User: The site on this target, a putative quinol monooxygenase from Sphingomonadaceae, mixes greasy side chains with acids and bases across helices, strands and a loop. How does an antibody Fv cover the nonpolar parts without leaving charges buried and unpaired?

Target: MHALFLTHSSTPGRRDELEAVWRRHMMPAIDANDGHLVYIYSFGTDPDTVGAFQLYRSKEDADAFVQSPAYLAYLNEARPLLAHDPDVTILEPRWVKGA

Starting Fv: VH: EVQLVQSGPELKKPGASVKVSCKASGYKGPIHMLNWVRQAPGQGLEWMGWIMPSFGLATYADDFKGRFVFSLDTSVSTAYLQISSLKAEDTAVYYCERFLGPDNWGQGTLVTVSS VL: DIQVTQSPSSLSASVGDRVTITCITSTDIEKFLNWYQQKPGKVPKLLISGASRLQPGVPSRFSGSGSGTDFTLTISSLQPEDVATYYCLQIYDAVFTFGQGTKVEIK

A model of the two together, with the target as the first chain:
Amino acid sequence: MHALFLTHSSTPGRRDELEAVWRRHMMPAIDANDGHLVYIYSFGTDPDTVGAFQLYRSKEDADAFVQSPAYLAYLNEARPLLAHDPDVTILEPRWVKGA
Amino acid sequence: EVQLVQSGPELKKPGASVKVSCKASGYKGPIHMLNWVRQAPGQGLEWMGWIMPSFGLATYADDFKGRFVFSLDTSVSTAYLQISSLKAEDTAVYYCERFLGPDNWGQGTLVTVSS
Amino acid sequence: DIQVTQSPSSLSASVGDRVTITCITSTDIEKFLNWYQQKPGKVPKLLISGASRLQPGVPSRFSGSGSGTDFTLTISSLQPEDVATYYCLQIYDAVFTFGQGTKVEIK
Repeated sequence: MHALFLTHSSTPGRRDELEAVWRRHMMPAIDANDGHLVYIYSFGTDPDTVGAFQLYRSKEDADAFVQSPAYLAYLNEARPLLAHDPDVTILEPRWVKGA
Repeated sequence: EVQLVQSGPELKKPGASVKVSCKASGYKGPIHMLNWVRQAPGQGLEWMGWIMPSFGLATYADDFKGRFVFSLDTSVSTAYLQISSLKAEDTAVYYCERFLGPDNWGQGTLVTVSS
Repeated sequence: DIQVTQSPSSLSASVGDRVTITCITSTDIEKFLNWYQQKPGKVPKLLISGASRLQPGVPSRFSGSGSGTDFTLTISSLQPEDVATYYCLQIYDAVFTFGQGTKVEIK
């Protein structure tokens, strides 16, 4: 198993627009992707922050997803809505509850 | 605002190597995705590939597999394009482009390869 | 690789004319196509993302349309500052492809 945590920062006041882009491109692709074991899309308490926790079946599945049309379309549509590039943290799962 | 500042022009002989730099300034986060684009004199834009440094991933267009290598040095927020075994047809302007954010191209680096 | 055929390769038009540029792709790319402008001696500039989304600061006379395999960039009323070469870029898969470019000039 392989995990990622991404933090996105929208430009001020545009987090709802960023979510709309995510729902258009990412959500259907994630829902259809067997390589995603868990995906949690969350708003931070800061009004412009989004956190996305992802648990993948393997590193290879994560690498394939970030090269997918859905991910690339999301990045392209999100361009005007981001204050800076996403922060990406790579994680090795040591214990998982939820089976 | 992020600016991409590229290294200056290079004049090289066939068979040499060159390393073009592309430095991000104006913020301290990692570059999530960076494109490299070539434009030979009088010609159109050619997409060479991209790098996603946080994932350790790079993708190259077929014509750029082999002699062309993308890298990033996070300690100085600088991306590099290395071209080995230079050929005359490598003569071009090389651009870096940050895929995220509004309109974020480097100014271009002219590499001239002649004997 | 996805092939992109852009037409025309060049055109000459009068100020105020409606200008259309087309890109045709070898496979269905949904709406995953961008349009770029490169003025003489300048770096390229993104005009339109996702086939139709006009970028901030781009004049409203520019518009994009299409999906699947056929895409169009339109300049509703050509202005002198629109003299440039225009490129489409498909971003459907991990390997992106530029069209060959369309040079636009004023008569």

Expert: Each variant is compared with the incumbent, the best design so far. Structures and outcomes here come from computation, and no affinity is measured. Numbering runs sequentially along each chain. Antibody residues are marked VH or VL, and unmarked residues belong to the target.

User: What happens with VH M33→I in CDR-H1 and VH L100→P in CDR-H3?

Expert: Predicted binding is essentially unchanged, so the starting design stays. Isoleucine only grazes L72, which methionine rests against. Proline keeps the leucine's contacts with L75, L82 and P86, loses D85, and adds a backbone hydrogen bond to R79, which may offset the losses.

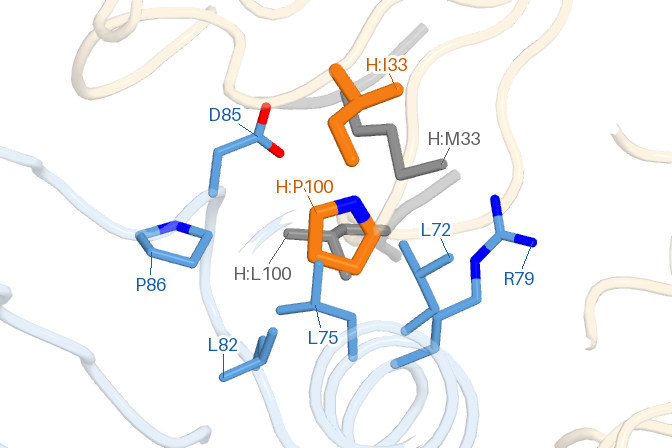
VH M33→I and VH L100→P near L72, L75, L82 and P86, with old side chains gray, new ones orange and target residues blue. The close-ups each come from a single predicted structure, whose polar contacts are dashed; the text goes by what most predictions agree on, which may be fewer bonds.

User: How about VH L57→T in CDR-H2 with VL Y92→F in CDR-L3?

Expert: The pair is predicted to diminish binding. Threonine hydrogen-bonds to D63 and still touches Q67, but offers less nonpolar surface than leucine. Phenylalanine largely loses the tyrosine's contact with P69. Either substitution could be responsible.

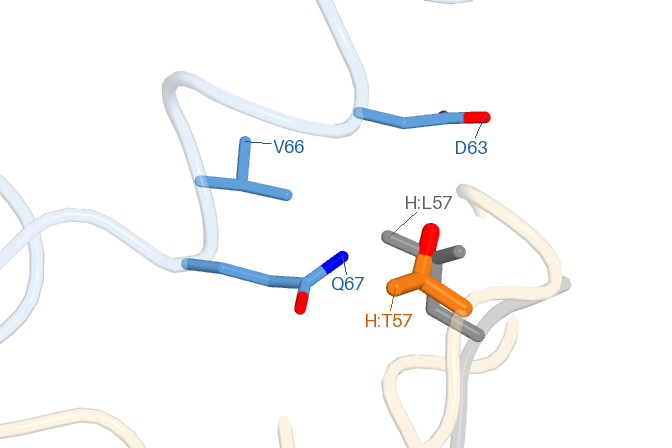
VH L57→T beside D63, V66 and Q67.

User: And VH M52→W in CDR-H2, plus VH P102→Q in CDR-H3?

Expert: These are expected to diminish binding too. Tryptophan keeps the methionine's contacts with V66 and Y71 and reaches L75, while glutamine, like proline, only skims R79. Elsewhere VH Y27 loses H84. A rigid ring may fit less comfortably than methionine, but the contacts give no clear cause.

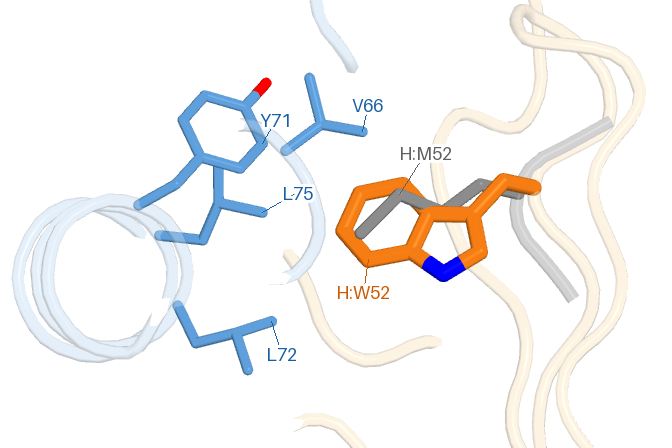
VH M52→W with V66, Y71 and L75.

User: What of VH S54→A in CDR-H2 and VL R53→N in CDR-L2?

Expert: Together they are predicted to boost binding, and this variant becomes the incumbent. Alanine lies against V88 as serine does. The arginine forms a salt bridge with E77 but also sits near the positive R24, whereas asparagine is neutral and only brushes E77. Relief of that repulsion is plausible, though neither substitution is tested alone.

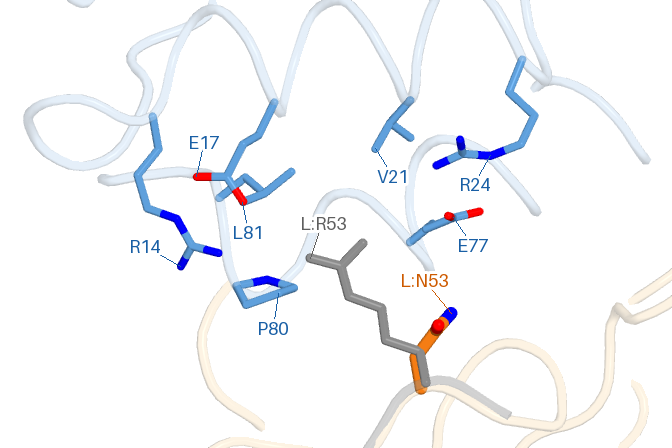
VL R53→N near R24 and E77.

User: Suppose VH F55→L in CDR-H2 accompanies VH G101→S in CDR-H3.

Expert: The prediction shows no real change, and the incumbent stands. Leucine covers L4, V66 and V88 as phenylalanine does and adds I90, so this hydrophobic patch seems not to require a ring. Serine loses the glycine's faint touch on R79, and the salt bridge from VH E97 to R79 also goes.

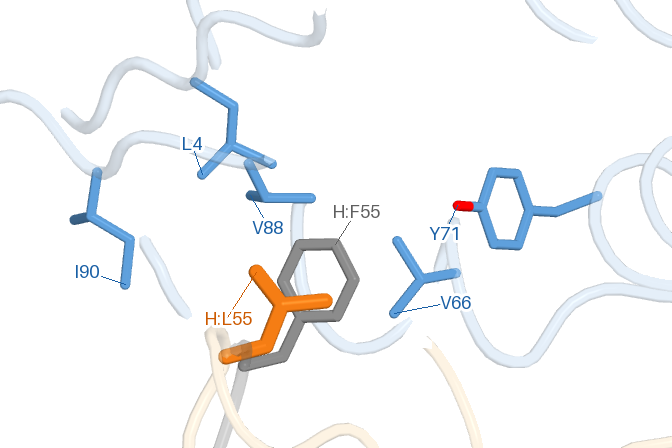
VH F55→L among L4, V66, V88 and I90.

User: What about VH A54→N with the framework substitution VL S49→I?

Expert: They neither boost nor diminish predicted binding, so neither is kept. Asparagine preserves the alanine's contact with V88. Isoleucine lies against N76 and E77, where serine merely grazes N76, but nonpolar bulk may earn little against such polar partners.

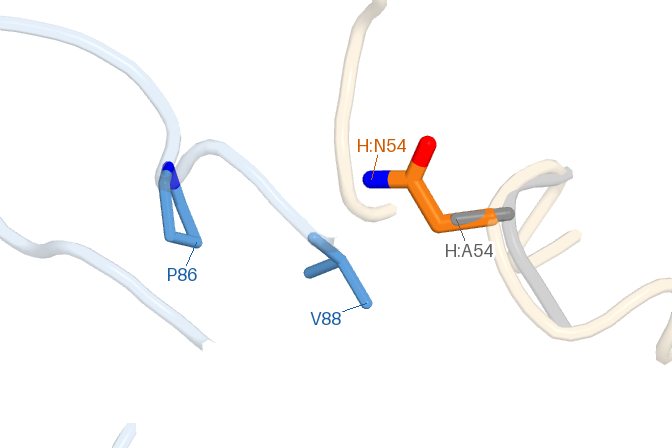
VH A54→N beside P86 and V88.

User: How do VH F99→L in CDR-H3 and VL I91→N in CDR-L3 fare?

Expert: This combination is predicted to diminish binding. Phenylalanine sits against L75, N76 and R79 and makes a backbone hydrogen bond to R79, while leucine retains only a trace of contact with R79. Asparagine loosens the isoleucine's hold on N76. Both substitutions probably leave this helix less well covered.

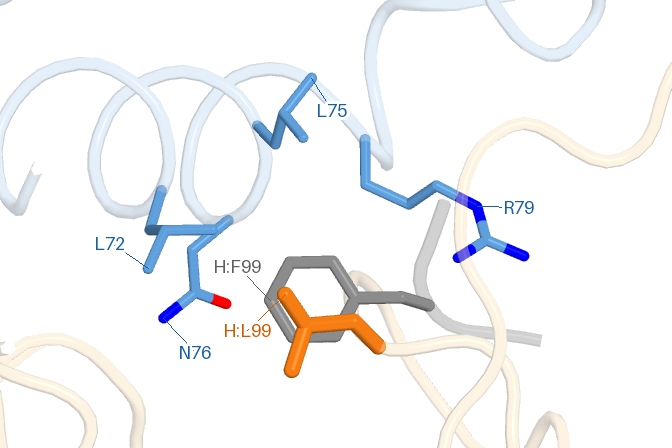
VH F99→L facing L75, N76 and R79.

User: And VL K31→D in CDR-L1 with VL D93→S in CDR-L3?

Expert: The models expect a boost in binding, making this the incumbent. The contacts do not explain it: neither lysine nor aspartate at VL 31 has a steady partner here, and serine at VL 93 skims L72 just as aspartate does. Longer-range electrostatics could contribute.

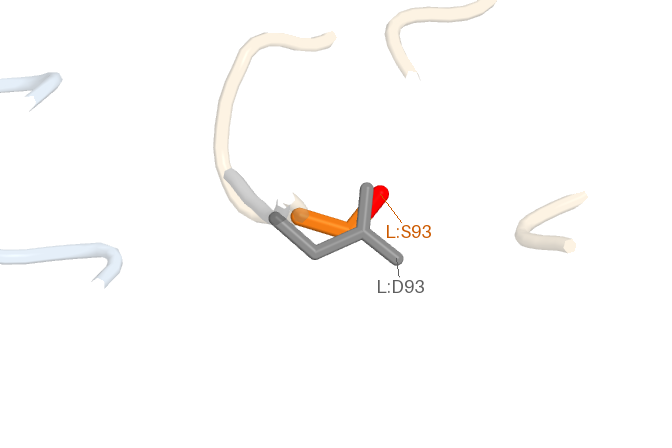
VL D93→S, with no target residue near enough to be drawn.

User: What does VH A54→G do alone?

Expert: It leaves predicted binding about level and is not adopted. Without the methyl group, contact with V88 fades. Meanwhile VH F55 gains L6 and Y71, and VH H32 hydrogen-bonds to the backbone of P86, so neighbors may compensate.

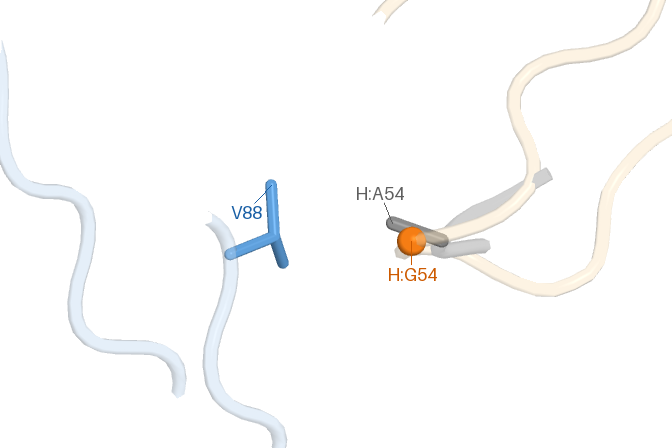
VH A54→G next to V88.

User: Consider VH Y27→F in CDR-H1 with VH F99→M.

Expert: Diminished binding is the prediction. Lacking the hydroxyl, VH 27 loses its hydrogen bond to the D85 backbone and trades contact with H84 for D85. VH P30 also loses D87. Methionine keeps the phenylalanine's contacts with L75, N76 and R79, though perhaps less snugly, so the cost cannot be assigned to one position.

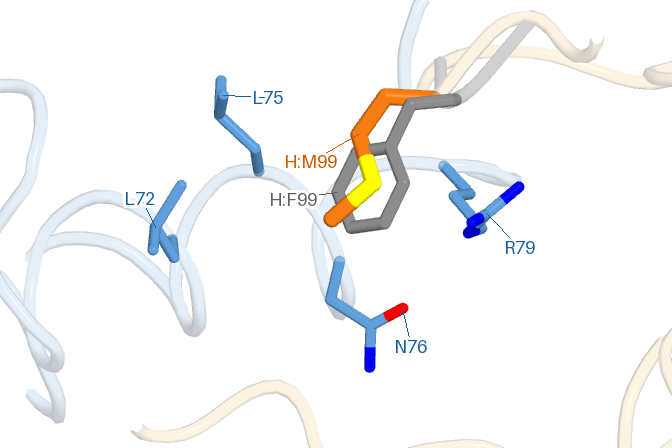
VH F99→M alongside L75, N76 and R79.

User: What if VH A54→S is combined with VL F32→N in CDR-L1?

Expert: Binding is predicted to hold steady, and the incumbent remains. The restored serine still meets V88. Asparagine gives up the ring's contacts with H25 and P69 and scarcely reaches A73. The contacts do not show why that loss is tolerated.

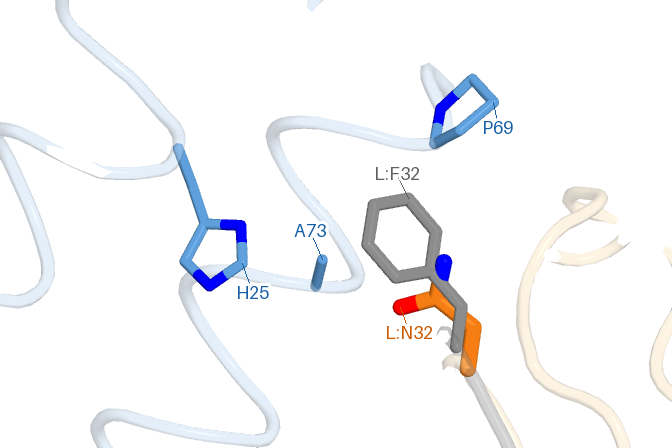
VL F32→N near H25, P69 and A73.

User: How about VH F55→A and VH L57→I?

Expert: The two are predicted to diminish binding. Alanine abandons L4, V66 and V88 and only brushes K59 and D63. Isoleucine keeps D63 but loses Q67. Since leucine is tolerated at VH 55, the likely problem is too little bulk to cover the patch, though the isoleucine may contribute.

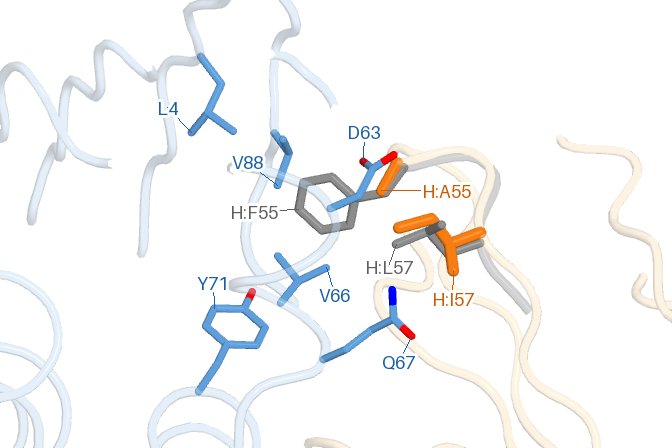
VH F55→A and VH L57→I with L4, D63, V66, Q67 and V88.

User: What is the effect of VH I31→K in CDR-H1?

Expert: It is predicted to diminish binding sharply. Isoleucine hardly touches D85, whereas lysine makes a backbone hydrogen bond to it and a salt bridge with D87. However, VH Y27 loses its hydrogen bond to D85, VH P30 loses D87, and VH L100 loses D85. The new ion pair apparently comes at the expense of the surrounding fit.

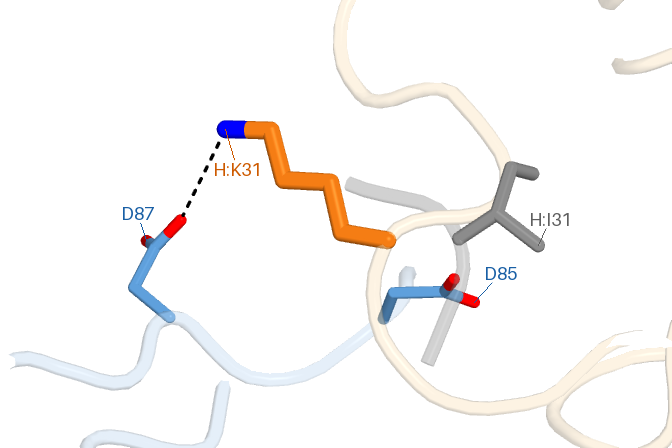
VH I31→K beside D85 and D87.

User: And VH E97→S in CDR-H3 with VL I91→G?

Expert: The expected effect is to diminish binding. Serine cannot replace the glutamate's salt bridge with R79, and glycine gives up the isoleucine's contact with N76. VH M33 also loses L72, and VH L100 loses L82. That salt bridge has already vanished once without a net penalty, so lost packing may matter more.

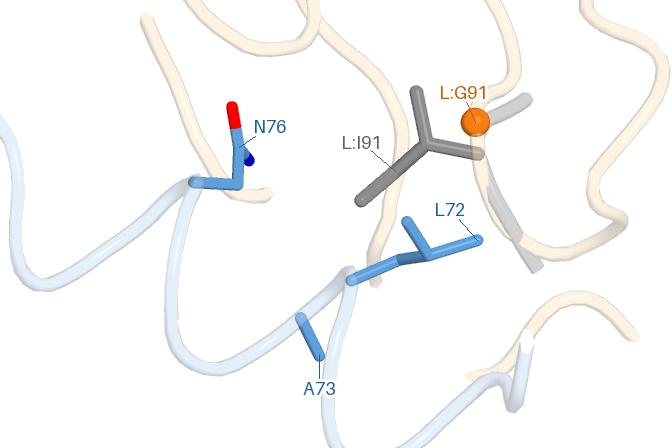
VL I91→G near L72, A73 and N76.

User: What comes of VH M52→Y with VL Y92→K?

Expert: They are predicted to diminish binding greatly. Tyrosine keeps V66 and Y71 and adds a hydrogen bond to the V66 backbone. Lysine still meets P69, while VL F32 loses H25. These contacts hardly account for so large a drop. A ring at VH 52 may be awkward, or the added positive charge unwelcome.

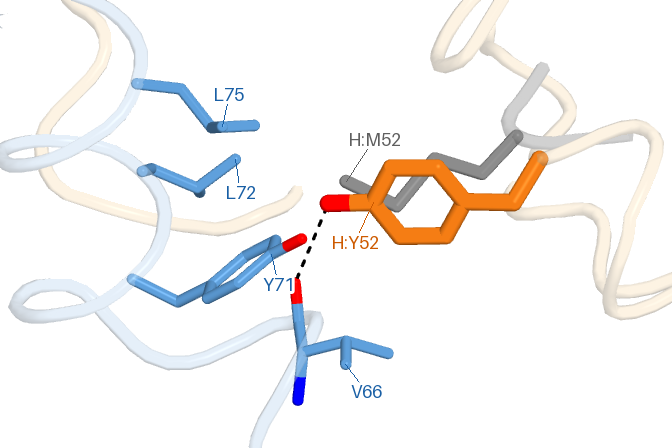
VH M52→Y with V66, Y71 and L75.

User: What about VH P102→I?

Expert: This substitution is predicted to boost binding and joins the incumbent. Proline only skims R79, whereas isoleucine settles against both R79 and P80. VL I91 also gains L72. The branched hydrocarbon probably suits the proline ring and the nonpolar stem of the arginine, a contact glutamine does not achieve here.

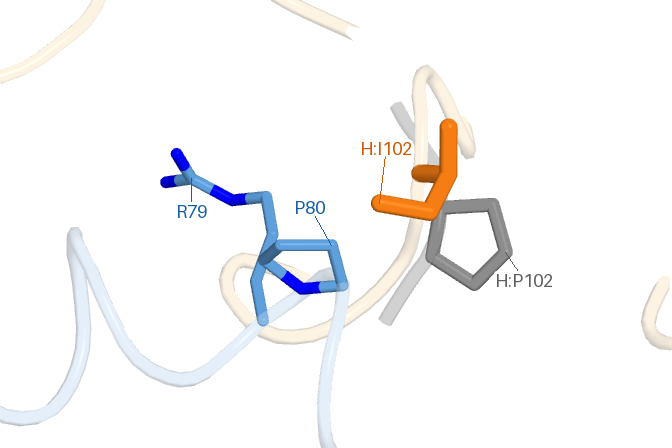
VH P102→I next to R79 and P80.

User: How do VH Y27→M and VL Y92→E compare?

Expert: Predicted binding barely moves, and the incumbent is retained. Methionine touches D85 but loses the tyrosine's hydrogen bond and its contact with H84, which VH K28 picks up. Glutamate maintains contact with P69. Neither tyrosine appears indispensable, although opposing effects could cancel.

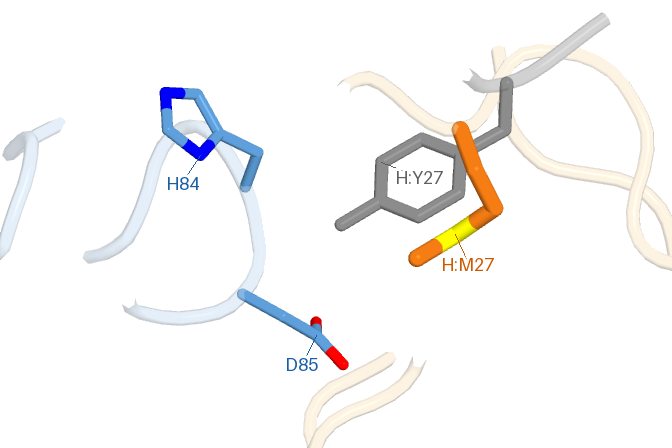
VH Y27→M beside H84 and D85.

User: And VH F99→L with VH G101→I?

Expert: The models expect this pair to diminish binding severely. Leucine again loses L75, N76 and the backbone hydrogen bond to R79. Isoleucine reaches L75 and D85, where glycine only grazes R79, but VH L100 loses L75 and L82. The added bulk may displace its neighbor and unsettle CDR-H3.

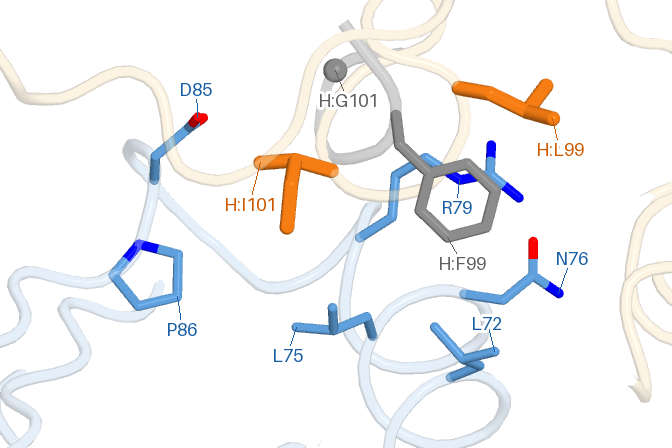
VH F99→L and VH G101→I among L75, N76, R79 and D85.

User: Which design comes out best overall?

Expert: The incumbent carrying VH S54→A, VH P102→I, VL K31→D, VL R53→N and VL D93→S. Together these are predicted to boost binding greatly over the start, with a confidently modelled interface. In this model VL D31 forms a salt bridge with R24, and VL S49, VL N53 and the VL G50 backbone hydrogen-bond to E77.

Final Fv: VH: EVQLVQSGPELKKPGASVKVSCKASGYKGPIHMLNWVRQAPGQGLEWMGWIMPAFGLATYADDFKGRFVFSLDTSVSTAYLQISSLKAEDTAVYYCERFLGIDNWGQGTLVTVSS VL: DIQVTQSPSSLSASVGDRVTITCITSTDIEDFLNWYQQKPGKVPKLLISGASNLQPGVPSRFSGSGSGTDFTLTISSLQPEDVATYYCLQIYSAVFTFGQGTKVEIK

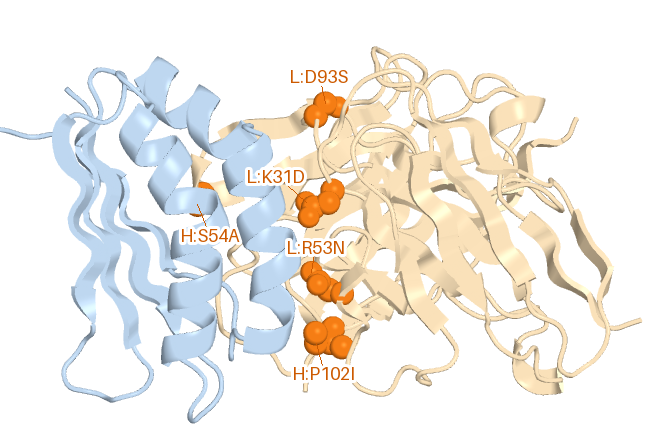
The whole final complex, with the target pale blue, the binder pale orange and side chains that differ from the start as orange spheres.

User: So what does this target want from a binder?

Expert: The predictions favor hydrophobic cover edged with polar partners. In CDR-H3, they favor phenylalanine at VH 99 against L75 and N76, leucine or proline at VH 100 against L75, L82 and P86, a small residue at VH 101, and isoleucine at VH 102 against R79 and P80. In CDR-H2, flexible methionine suits VH 52, phenylalanine or leucine suits VH 55 over L4, V66 and V88, and leucine suits VH 57. VH 54 is permissive. Isoleucine at VL 91 covers L72 and N76.

Among polar contacts, VH H32 hydrogen-bonds to Y71, VH R98 pairs with D85, and VL N34 hydrogen-bonds to N76, though none is varied. Near R24, the models favor neutral or acidic residues at VL 31 and VL 53.

They disfavor lysine at VH 31 most clearly. On evidence from paired substitutions, they also disfavor rings at VH 52, alanine at VH 55, leucine or methionine at VH 99, bulk at VH 101, asparagine or glycine at VL 91, and lysine at VL 92. A new hydrogen bond or salt bridge is not expected to help if it disturbs the fit around it.